# Editing a minibinder against a Lactobacillus DUF695 protein

The binder covered a largely helical surface of a DUF695 domain-containing protein from Lactobacillus. Leucine, methionine, valine and tryptophan side chains gave this surface a nonpolar character, with charged and polar residues around them.

The target sequence, possibly one domain of the protein: MIILKIIPPNYFIVIGVGGYNSIADNNSYFDNYYLPKYVEKITLISMLLMSWYSVEIAFHADDKESELYKYSDKEFTAEDVDILIKLISGSMHHKGYIHFLFKDDEGEEFLMYIYGDSTIGFCNMTEKTKKYVEAQVNKQGLSLWLDESE

The starting design, a 63-residue minibinder: MSEREFALARRVAKAAEESGARDPESILEAMREQLADNGVDTEGMTDIDLARLFLLGRVAERR

Here is the predicted structure of the unmutated complex.
Amino acid sequence: MIILKIIPPNYFIVIGVGGYNSIADNNSYFDNYYLPKYVEKITLISMLLMSWYSVEIAFHADDKESELYKYSDKEFTAEDVDILIKLISGSMHHKGYIHFLFKDDEGEEFLMYIYGDSTIGFCNMTEKTKKYVEAQVNKQGLSLWLDESE
Amino acid sequence: MSEREFALARRVAKAAEESGARDPESILEAMREQLADNGVDTEGMTDIDLARLFLLGRVAERR
Repeated sequence: MIILKIIPPNYFIVIGVGGYNSIADNNSYFDNYYLPKYVEKITLISMLLMSWYSVEIAFHADDKESELYKYSDKEFTAEDVDILIKLISGSMHHKGYIHFLFKDDEGEEFLMYIYGDSTIGFCNMTEKTKKYVEAQVNKQGLSLWLDESE
Repeated sequence: MSEREFALARRVAKAAEESGARDPESILEAMREQLADNGVDTEGMTDIDLARLFLLGRVAERR
């Protein structure tokens, strides 16, 4: 079993240009009106990454009363796509967190996290992988932001 | 998913990949074209539906 440890990501998906998320951060209007479209965009990006990279996926939910609790601490692969669509959505609705361990054809691994607050982060991307991920993110009208702060 | 659906997904995803498409818009457009070429009506299909088929076809091809 892969232990879900939070590794600090250094790249994040953001809605705004220049790394700010003013609409995404702060209000029930975002949650009610923009979030379904944002979830759709992140689901698309995730599915395309799973199409080009091999992947191991883990999910965690703390709330025993959640419908998603039964998926907590289990591992998934890309074949579980219908379950993964639910888990991505749940992670973006504060119902848990999911992480994807991707591996390219050369054996280089990188991680993608979707945190319960709709934060989507990446760590350990090579320059080649970063360019590909950024292209997919940009095609959805989103940006990939490098967090240079500590 | 039935074996027929997997065989279709494998065939159209391979053709979409061979077209050189790698980004979301290009992949989804190629999937629509390949599905239409195989007699599938795509008007009712969402972008998620198309991406799902592409993913499953890629997974099937890797086996």

Nothing was measured in the laboratory; all structures and effects on binding were computed. Each round edited the running best, initially the starting design, and was compared with it. Edited residues always belong to the binder, and the residues they contact belong to the target.

## Round 1: P24V and F54K

P24, in helix 2, rested on the target's L48, Q136 and K139, and F54, in helix 3, on S51 and W52. Per the model, P24V with F54K probably impaired recognition severely. No reliable pose emerged. Lysine may have been a poor substitute for a ring beside tryptophan, but either edit could have been responsible.

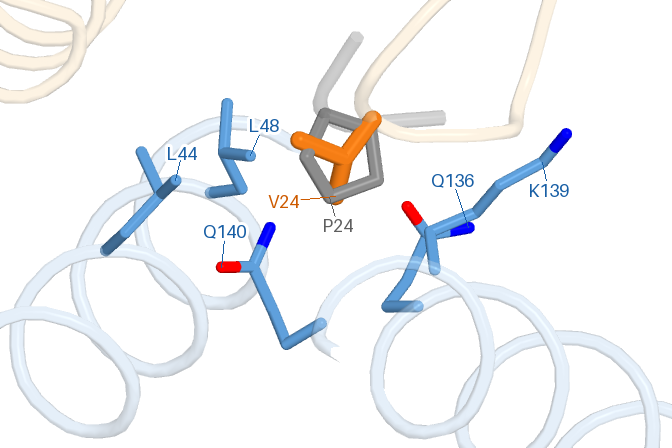
P24V near target L48, Q136 and K139, with the old side chain gray, the new one orange and target residues blue. Dashes in these pictures mark polar contacts in a single prediction; only those that persist from model to model count as bonds in the text.

## Round 2: R52E and F54W

R52, in helix 3, touched the target's M47 and V81 and formed a salt bridge with D82, while F54 lay against S51 and W52. R52E and F54W were predicted to weaken binding greatly. The complex could not be modelled with confidence. Glutamate would face the like charge of D82, and tryptophan may have been too bulky.

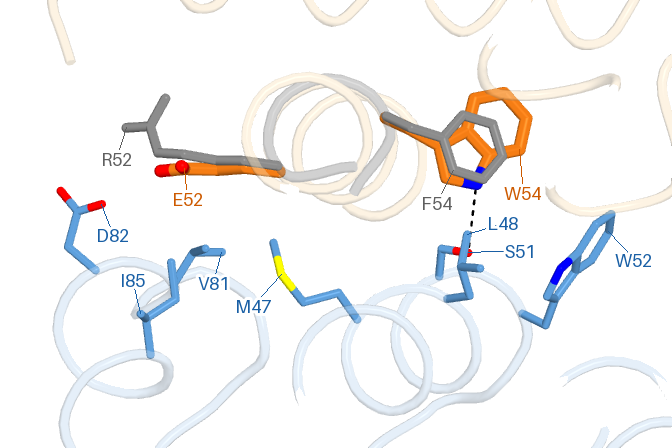
R52E and F54W with target M47, S51, W52, V81 and D82.

## Round 3: E25D and L55E

E25, in helix 2, only grazed the target's K139, whereas L55, in helix 3, nestled against M50, S51 and V81. E25D with L55E gave a far worse predicted binder. Its placement was uncertain. Suspicion fell on L55E, since burying a carboxylate among nonpolar groups costs it its surrounding water.

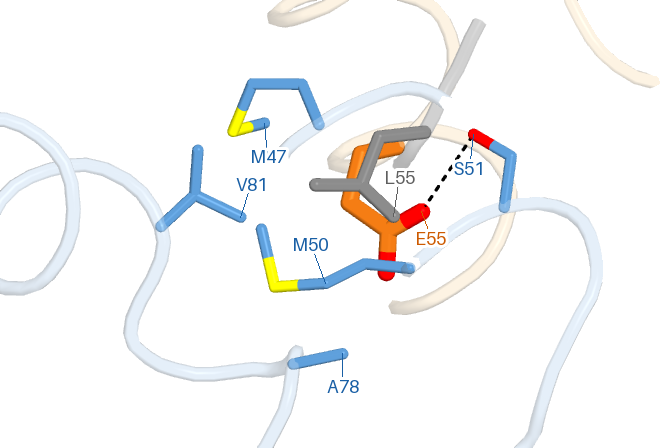
L55E with target M50, S51 and V81.

## Round 4: A51F and R58D

In helix 3, A51 touched the target's M47, and R58 lay along S51 and W52, hydrogen-bonding to the S51 backbone. When evaluated, A51F and R58D hurt predicted binding badly. No dependable pose was found. Phenylalanine may have crowded the interface, and aspartate lacks arginine's reach and hydrogen-bond donors.

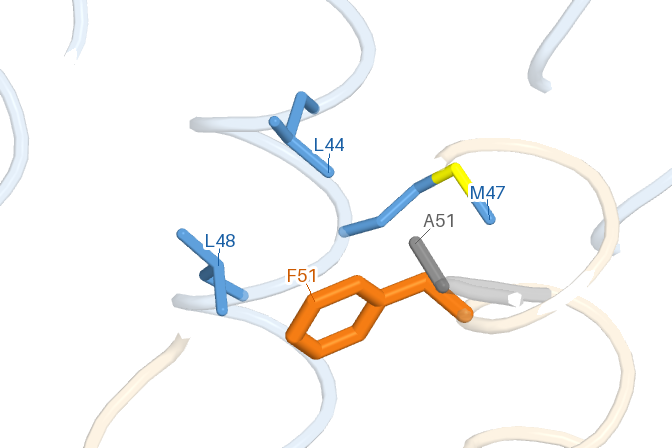
A51F with target L44, M47 and L48.

## Round 5: R52F and R58Y

These edits replaced the arginine paired with the target's D82 and the one bonded to the S51 backbone. According to the model, R52F with R58Y probably damaged recognition heavily. The binder had no convincing placement. Rings can pack well, but these removed two positive charges and probably could not reproduce the arginines' polar contacts.

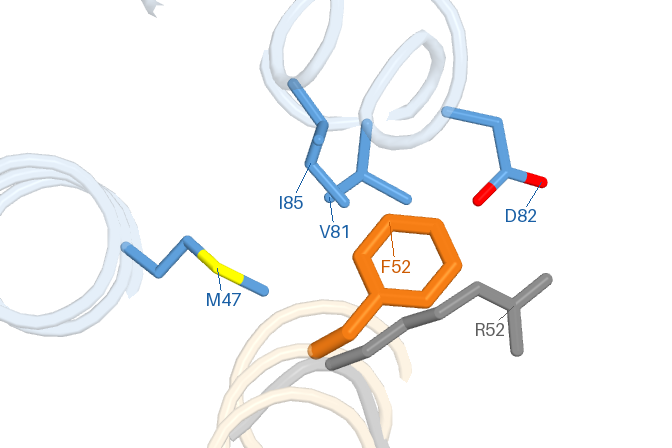
R52F laid onto the earlier design's pose, near target M47, V81 and D82.

## Round 6: P24L and D47S

P24 sat against the target's L48, Q136 and K139, while D47, in helix 3, just brushed L44. P24L and D47S were predicted to strengthen binding greatly, and the variant became the running best.

Both new residues packed against the target's L44, which the binder's L28 no longer did. The backbone of L24 also hydrogen-bonded to Q136. Unlike proline, leucine has a backbone NH to donate, and serine removed a charge from beside a nonpolar residue. Either change could have supplied the gain.

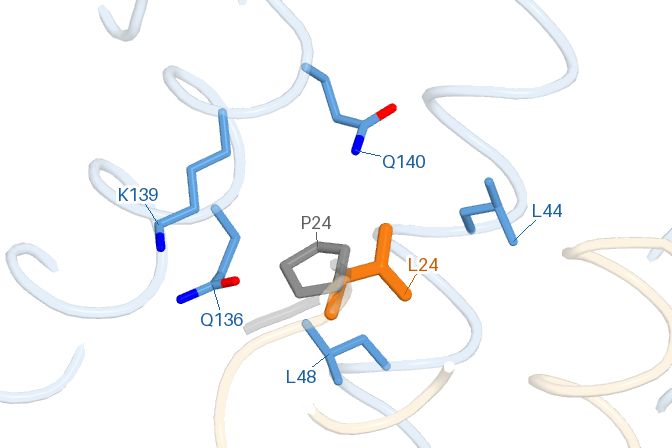
P24L with target L44, L48, Q136 and K139.

## Round 7: L55E and V59I

L55 now contacted the target's M47, M50, S51 and V81, and V59, a helical turn further on, touched A78 and E79. L55E with V59I made a much poorer binder in the prediction.

E55 lost M47 and gained A78, while I59 kept valine's partners. Elsewhere, the binder's L24 gained contact with Q140 and its I48 with M47. A second loss involving L55E suggested that touching this nonpolar patch was not enough if the side chain was charged.

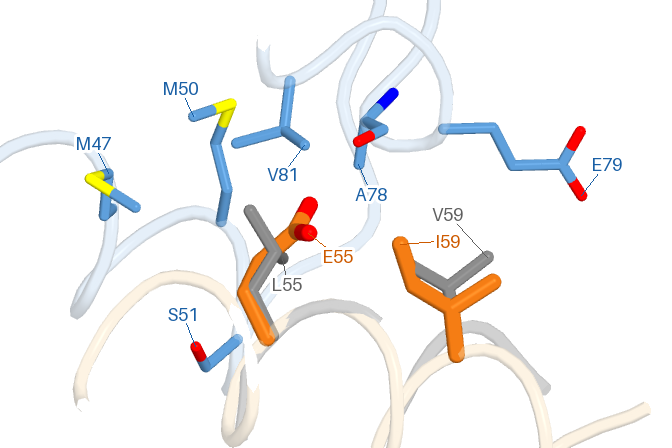
L55E and V59I with target M47, M50, A78, E79 and V81.

## Round 8: I27V and L56I

I27, in helix 2, leaned on the target's W52, and L56, in helix 3, on V81. Together, I27V and L56I helped predicted binding, and both were carried forward into the running best.

V27 made only glancing contact with L48 and W52, I56 stayed on V81, and the binder's I48 gained packing against M47. The helices may have settled more comfortably, though the contacts did not clearly explain the improvement.

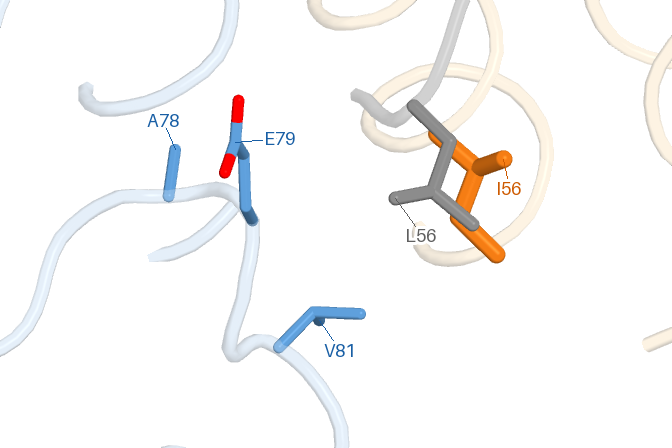
L56I with target A78, E79 and V81.

## Round 9: E17W and R52Y

E17, in helix 1, touched the target's W52, and R52 met V81 and paired with D82. Per the model, E17W with R52Y probably impaired recognition sharply.

W17 stayed against W52. Y52 packed on M47, V81 and D82, exchanging the salt bridge for a hydrogen bond. The binder's F54 and R58 lost their packing on W52, and its I48 lost M47. The missing charge pair and displacement by the larger rings were both plausible causes.

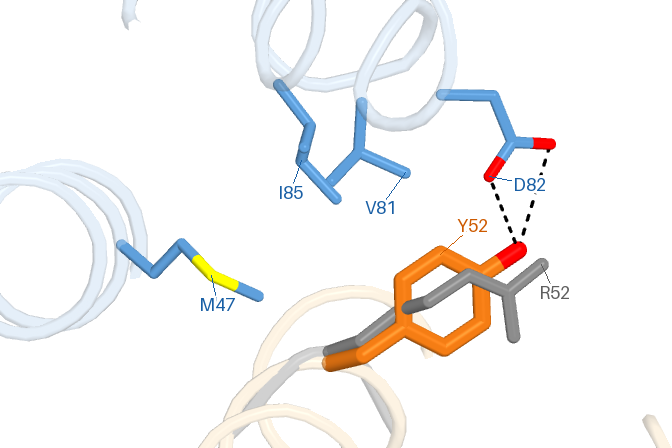
R52Y with target M47, V81 and D82.

## Round 10: L24V and F54Y

L24 contacted the target's L44 and Q140 and bonded through its backbone to Q136, while F54 covered S51 and W52. L24V and F54Y were predicted to weaken binding.

V24 added contact with L48 but lost the Q136 bond, and Y54 kept only S51. The binder's R22 also lost a backbone bond to W52, and its I48 lost M47. A looser hold on the tryptophan may have contributed.

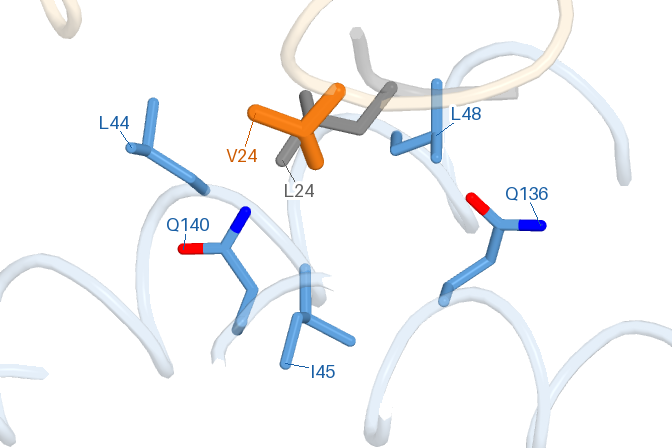
L24V with target L44, L48, Q136 and Q140.

## Round 11: E17V and V59E

E17 lay against the target's W52, and V59 against A78 and E79. E17V with V59E brought essentially no change in predicted binding, and neither was kept.

V17 still touched W52, and the binder's L24 gained L48. E59 retained A78 but came close to the like charge of E79. Water may have screened that repulsion, or the two edits may have offset each other.

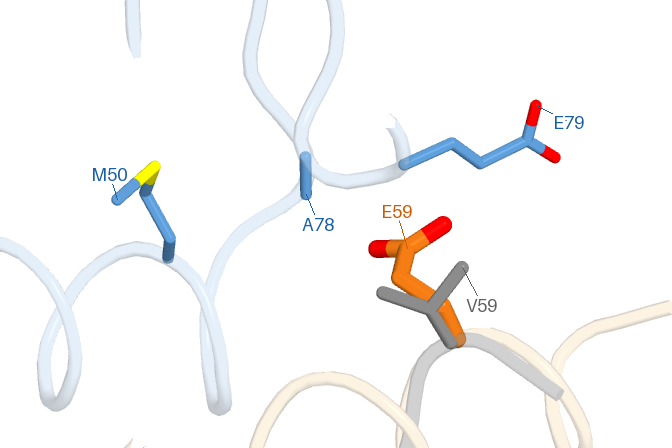
V59E with target A78 and E79.

## Round 12: V27A and R62H

V27 skimmed the target's L48 and W52, while R62, late in helix 3, hydrogen-bonded to the backbone of M50 and S51. On evaluation, V27A and R62H hurt predicted binding severely. No trustworthy pose resulted. Histidine was probably too short to replace arginine's bonds, and alanine may have weakened the binder's own packing.

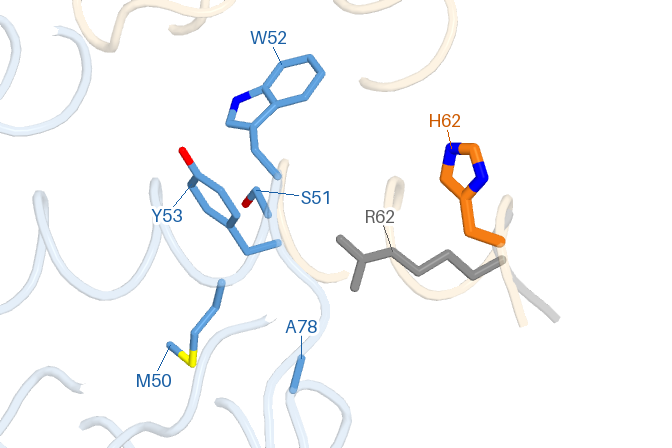
R62H with target M50, S51 and Y53.

## Round 13: E18A and R63Q

E18, in helix 1, had no consistent target contact, and the terminal R63 formed a salt bridge with E79. The model indicated that E18A with R63Q probably left recognition intact, and the running best stood.

A18 likewise stayed clear of the target, while Q63 hydrogen-bonded to E79. A neutral polar partner apparently sufficed there.

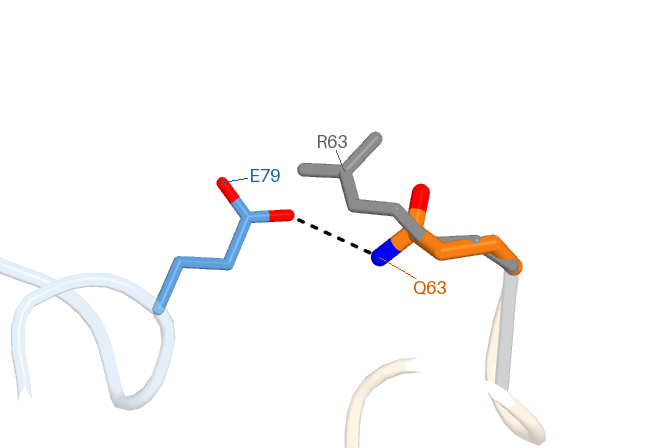
R63Q with target E79.

## Round 14: L24F and F54Q

L24 engaged the target's L44, Q136 and Q140, and F54 its S51 and W52. L24F and F54Q were predicted to weaken binding drastically. The pose was unreliable. A rigid ring may not have fitted where leucine did, and glutamine offered the tryptophan less nonpolar surface.

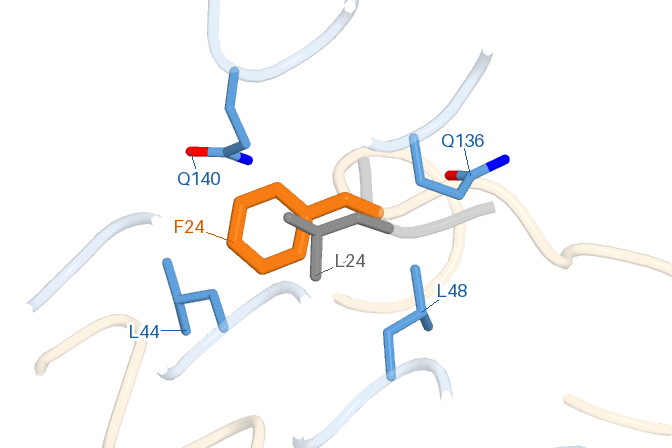
L24F with target L44, L48, Q136 and Q140.

## Round 15: I48T and R58K

I48, in helix 3, spanned the target's E40, T43, L44 and M47, while R58 packed on S51 and W52 and bonded to the S51 backbone. I48T with R58K gave about the same predicted binding and was not adopted.

T48 only brushed E40, L44 and M47. K58 kept the packing without the hydrogen bond, and the binder's D23 lost its salt bridge to K139. These losses cost surprisingly little, perhaps because lysine preserved the long, positive side chain at 58.

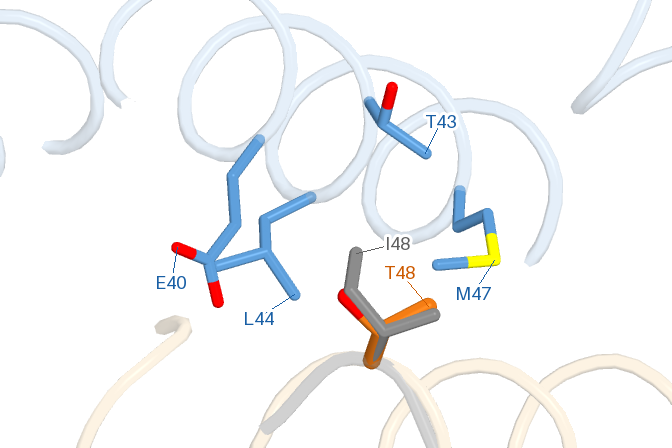
I48T with target E40, T43, L44 and M47.

## Round 16: L24K and R52E

L24 packed on the target's L44 and Q140, and R52 paired with D82. Evaluated together, L24K and R52E hurt predicted binding greatly. No credible pose was obtained. One edit would put a charge beside L44 and the other would oppose D82, so both were plausible liabilities.

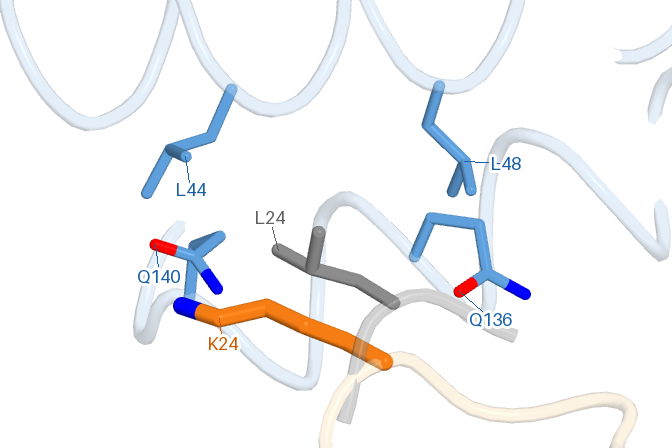
L24K laid onto the earlier design's pose, near target L44, Q136 and Q140.

## Round 17: A51F and R58G

A51 now lightly touched the target's L44 and M47, while R58 held S51 and W52. Per the model, A51F with R58G probably impaired recognition severely.

F51 packed on L44, M47 and L48, but G58 made no lasting contact. The binder's I48 lost M47, and its R62 lost the M50 backbone bond. The ring may have wedged helix 3 outward, while glycine removed a contact and could have destabilized the helix.

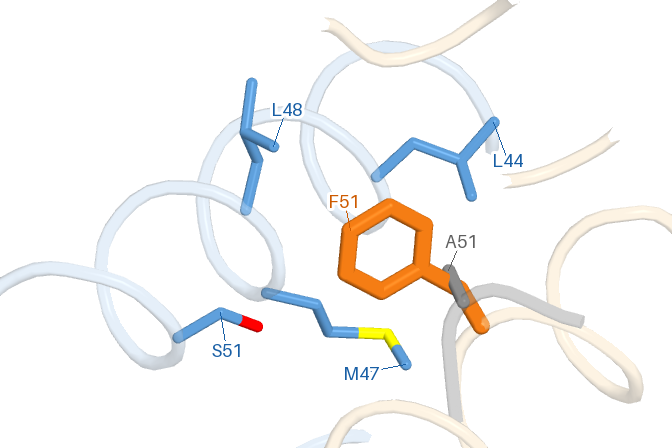
A51F with target L44, M47, L48 and S51.

## Round 18: A51W and R58H

The same positions, A51 near the target's L44 and M47 and R58 on S51 and W52, received different side chains. A51W and R58H were predicted to weaken binding greatly.

W51 packed on M47 and L48 and hydrogen-bonded to S51 and the M47 backbone. H58 preserved arginine's contacts, and the binder's L24 gained L48. However, F54 lost S51 and R62 again lost its M50 bond. This pointed toward crowding at binder position 51, although histidine's weaker charge could also have mattered.

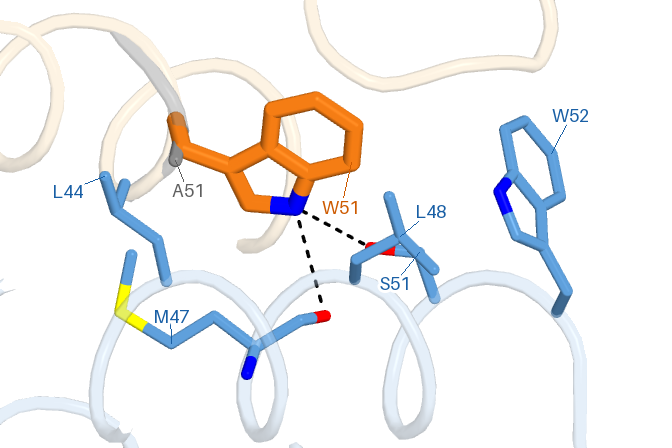
A51W with target M47, L48 and S51.

## Round 19: R22T and A51R

R22, in the loop before helix 2, packed on the target's W52 and formed backbone hydrogen bonds with W52 and Y132. A51 grazed L44 and M47. R22T with A51R yielded a far worse predicted binder. Its position remained uncertain. Arginine at 51 would bring bulk and charge to a nonpolar spot, and threonine may have reshaped the loop.

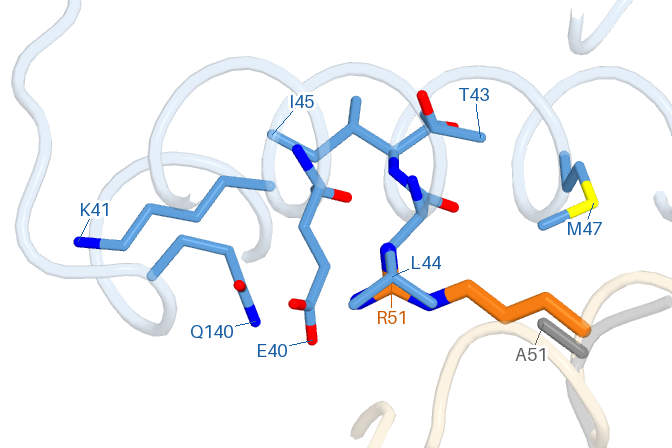
A51R laid onto the earlier design's pose, near target L44 and M47.

## The resulting design

The overall best came from round 8 and carried P24L, I27V, D47S and L56I. It was predicted to bind far better than the starting design, with a confidently modelled interface.

Its sequence: MSEREFALARRVAKAAEESGARDLESVLEAMREQLADNGVDTEGMTSIDLARLFLIGRVAERR

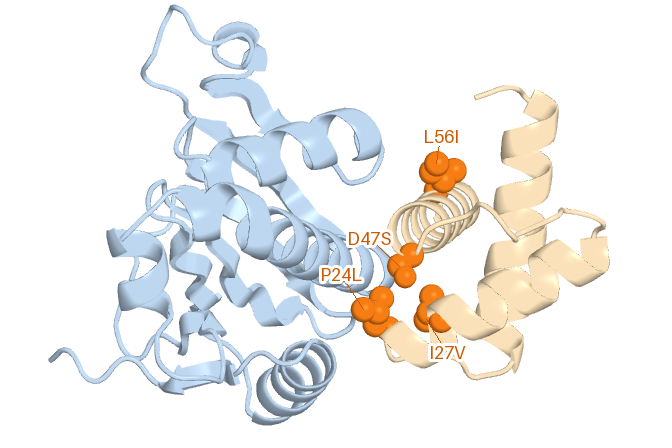
The final complex, with the target pale blue, the binder pale orange and side chains that differ from the start as orange spheres.

## What this target wants

Because edits came in pairs, preferences at single positions remained inferences. Helix 3 carried most of the interface. The predictions favored nonpolar side chains at binder positions 55 and 56 near the target's V81, phenylalanine at 54 against W52, and small alanine at 51. They also favored arginine at 52 to pair with D82, arginine at 62 to reach the target's backbone, and arginine or lysine at 58. Around the target's L44, leucine at 24 together with serine at 47 gave the largest predicted gain, and valine at 27 with isoleucine at 56 added to it.

Binder positions 18, 48, 59 and 63 tolerated some change, as did 17 when given valine. The predictions argued against bulk at 51, a negative charge at 55, and replacement of the residues at 52 and 54. New contacts from large side chains did not appear to repay the disturbance of those already in place.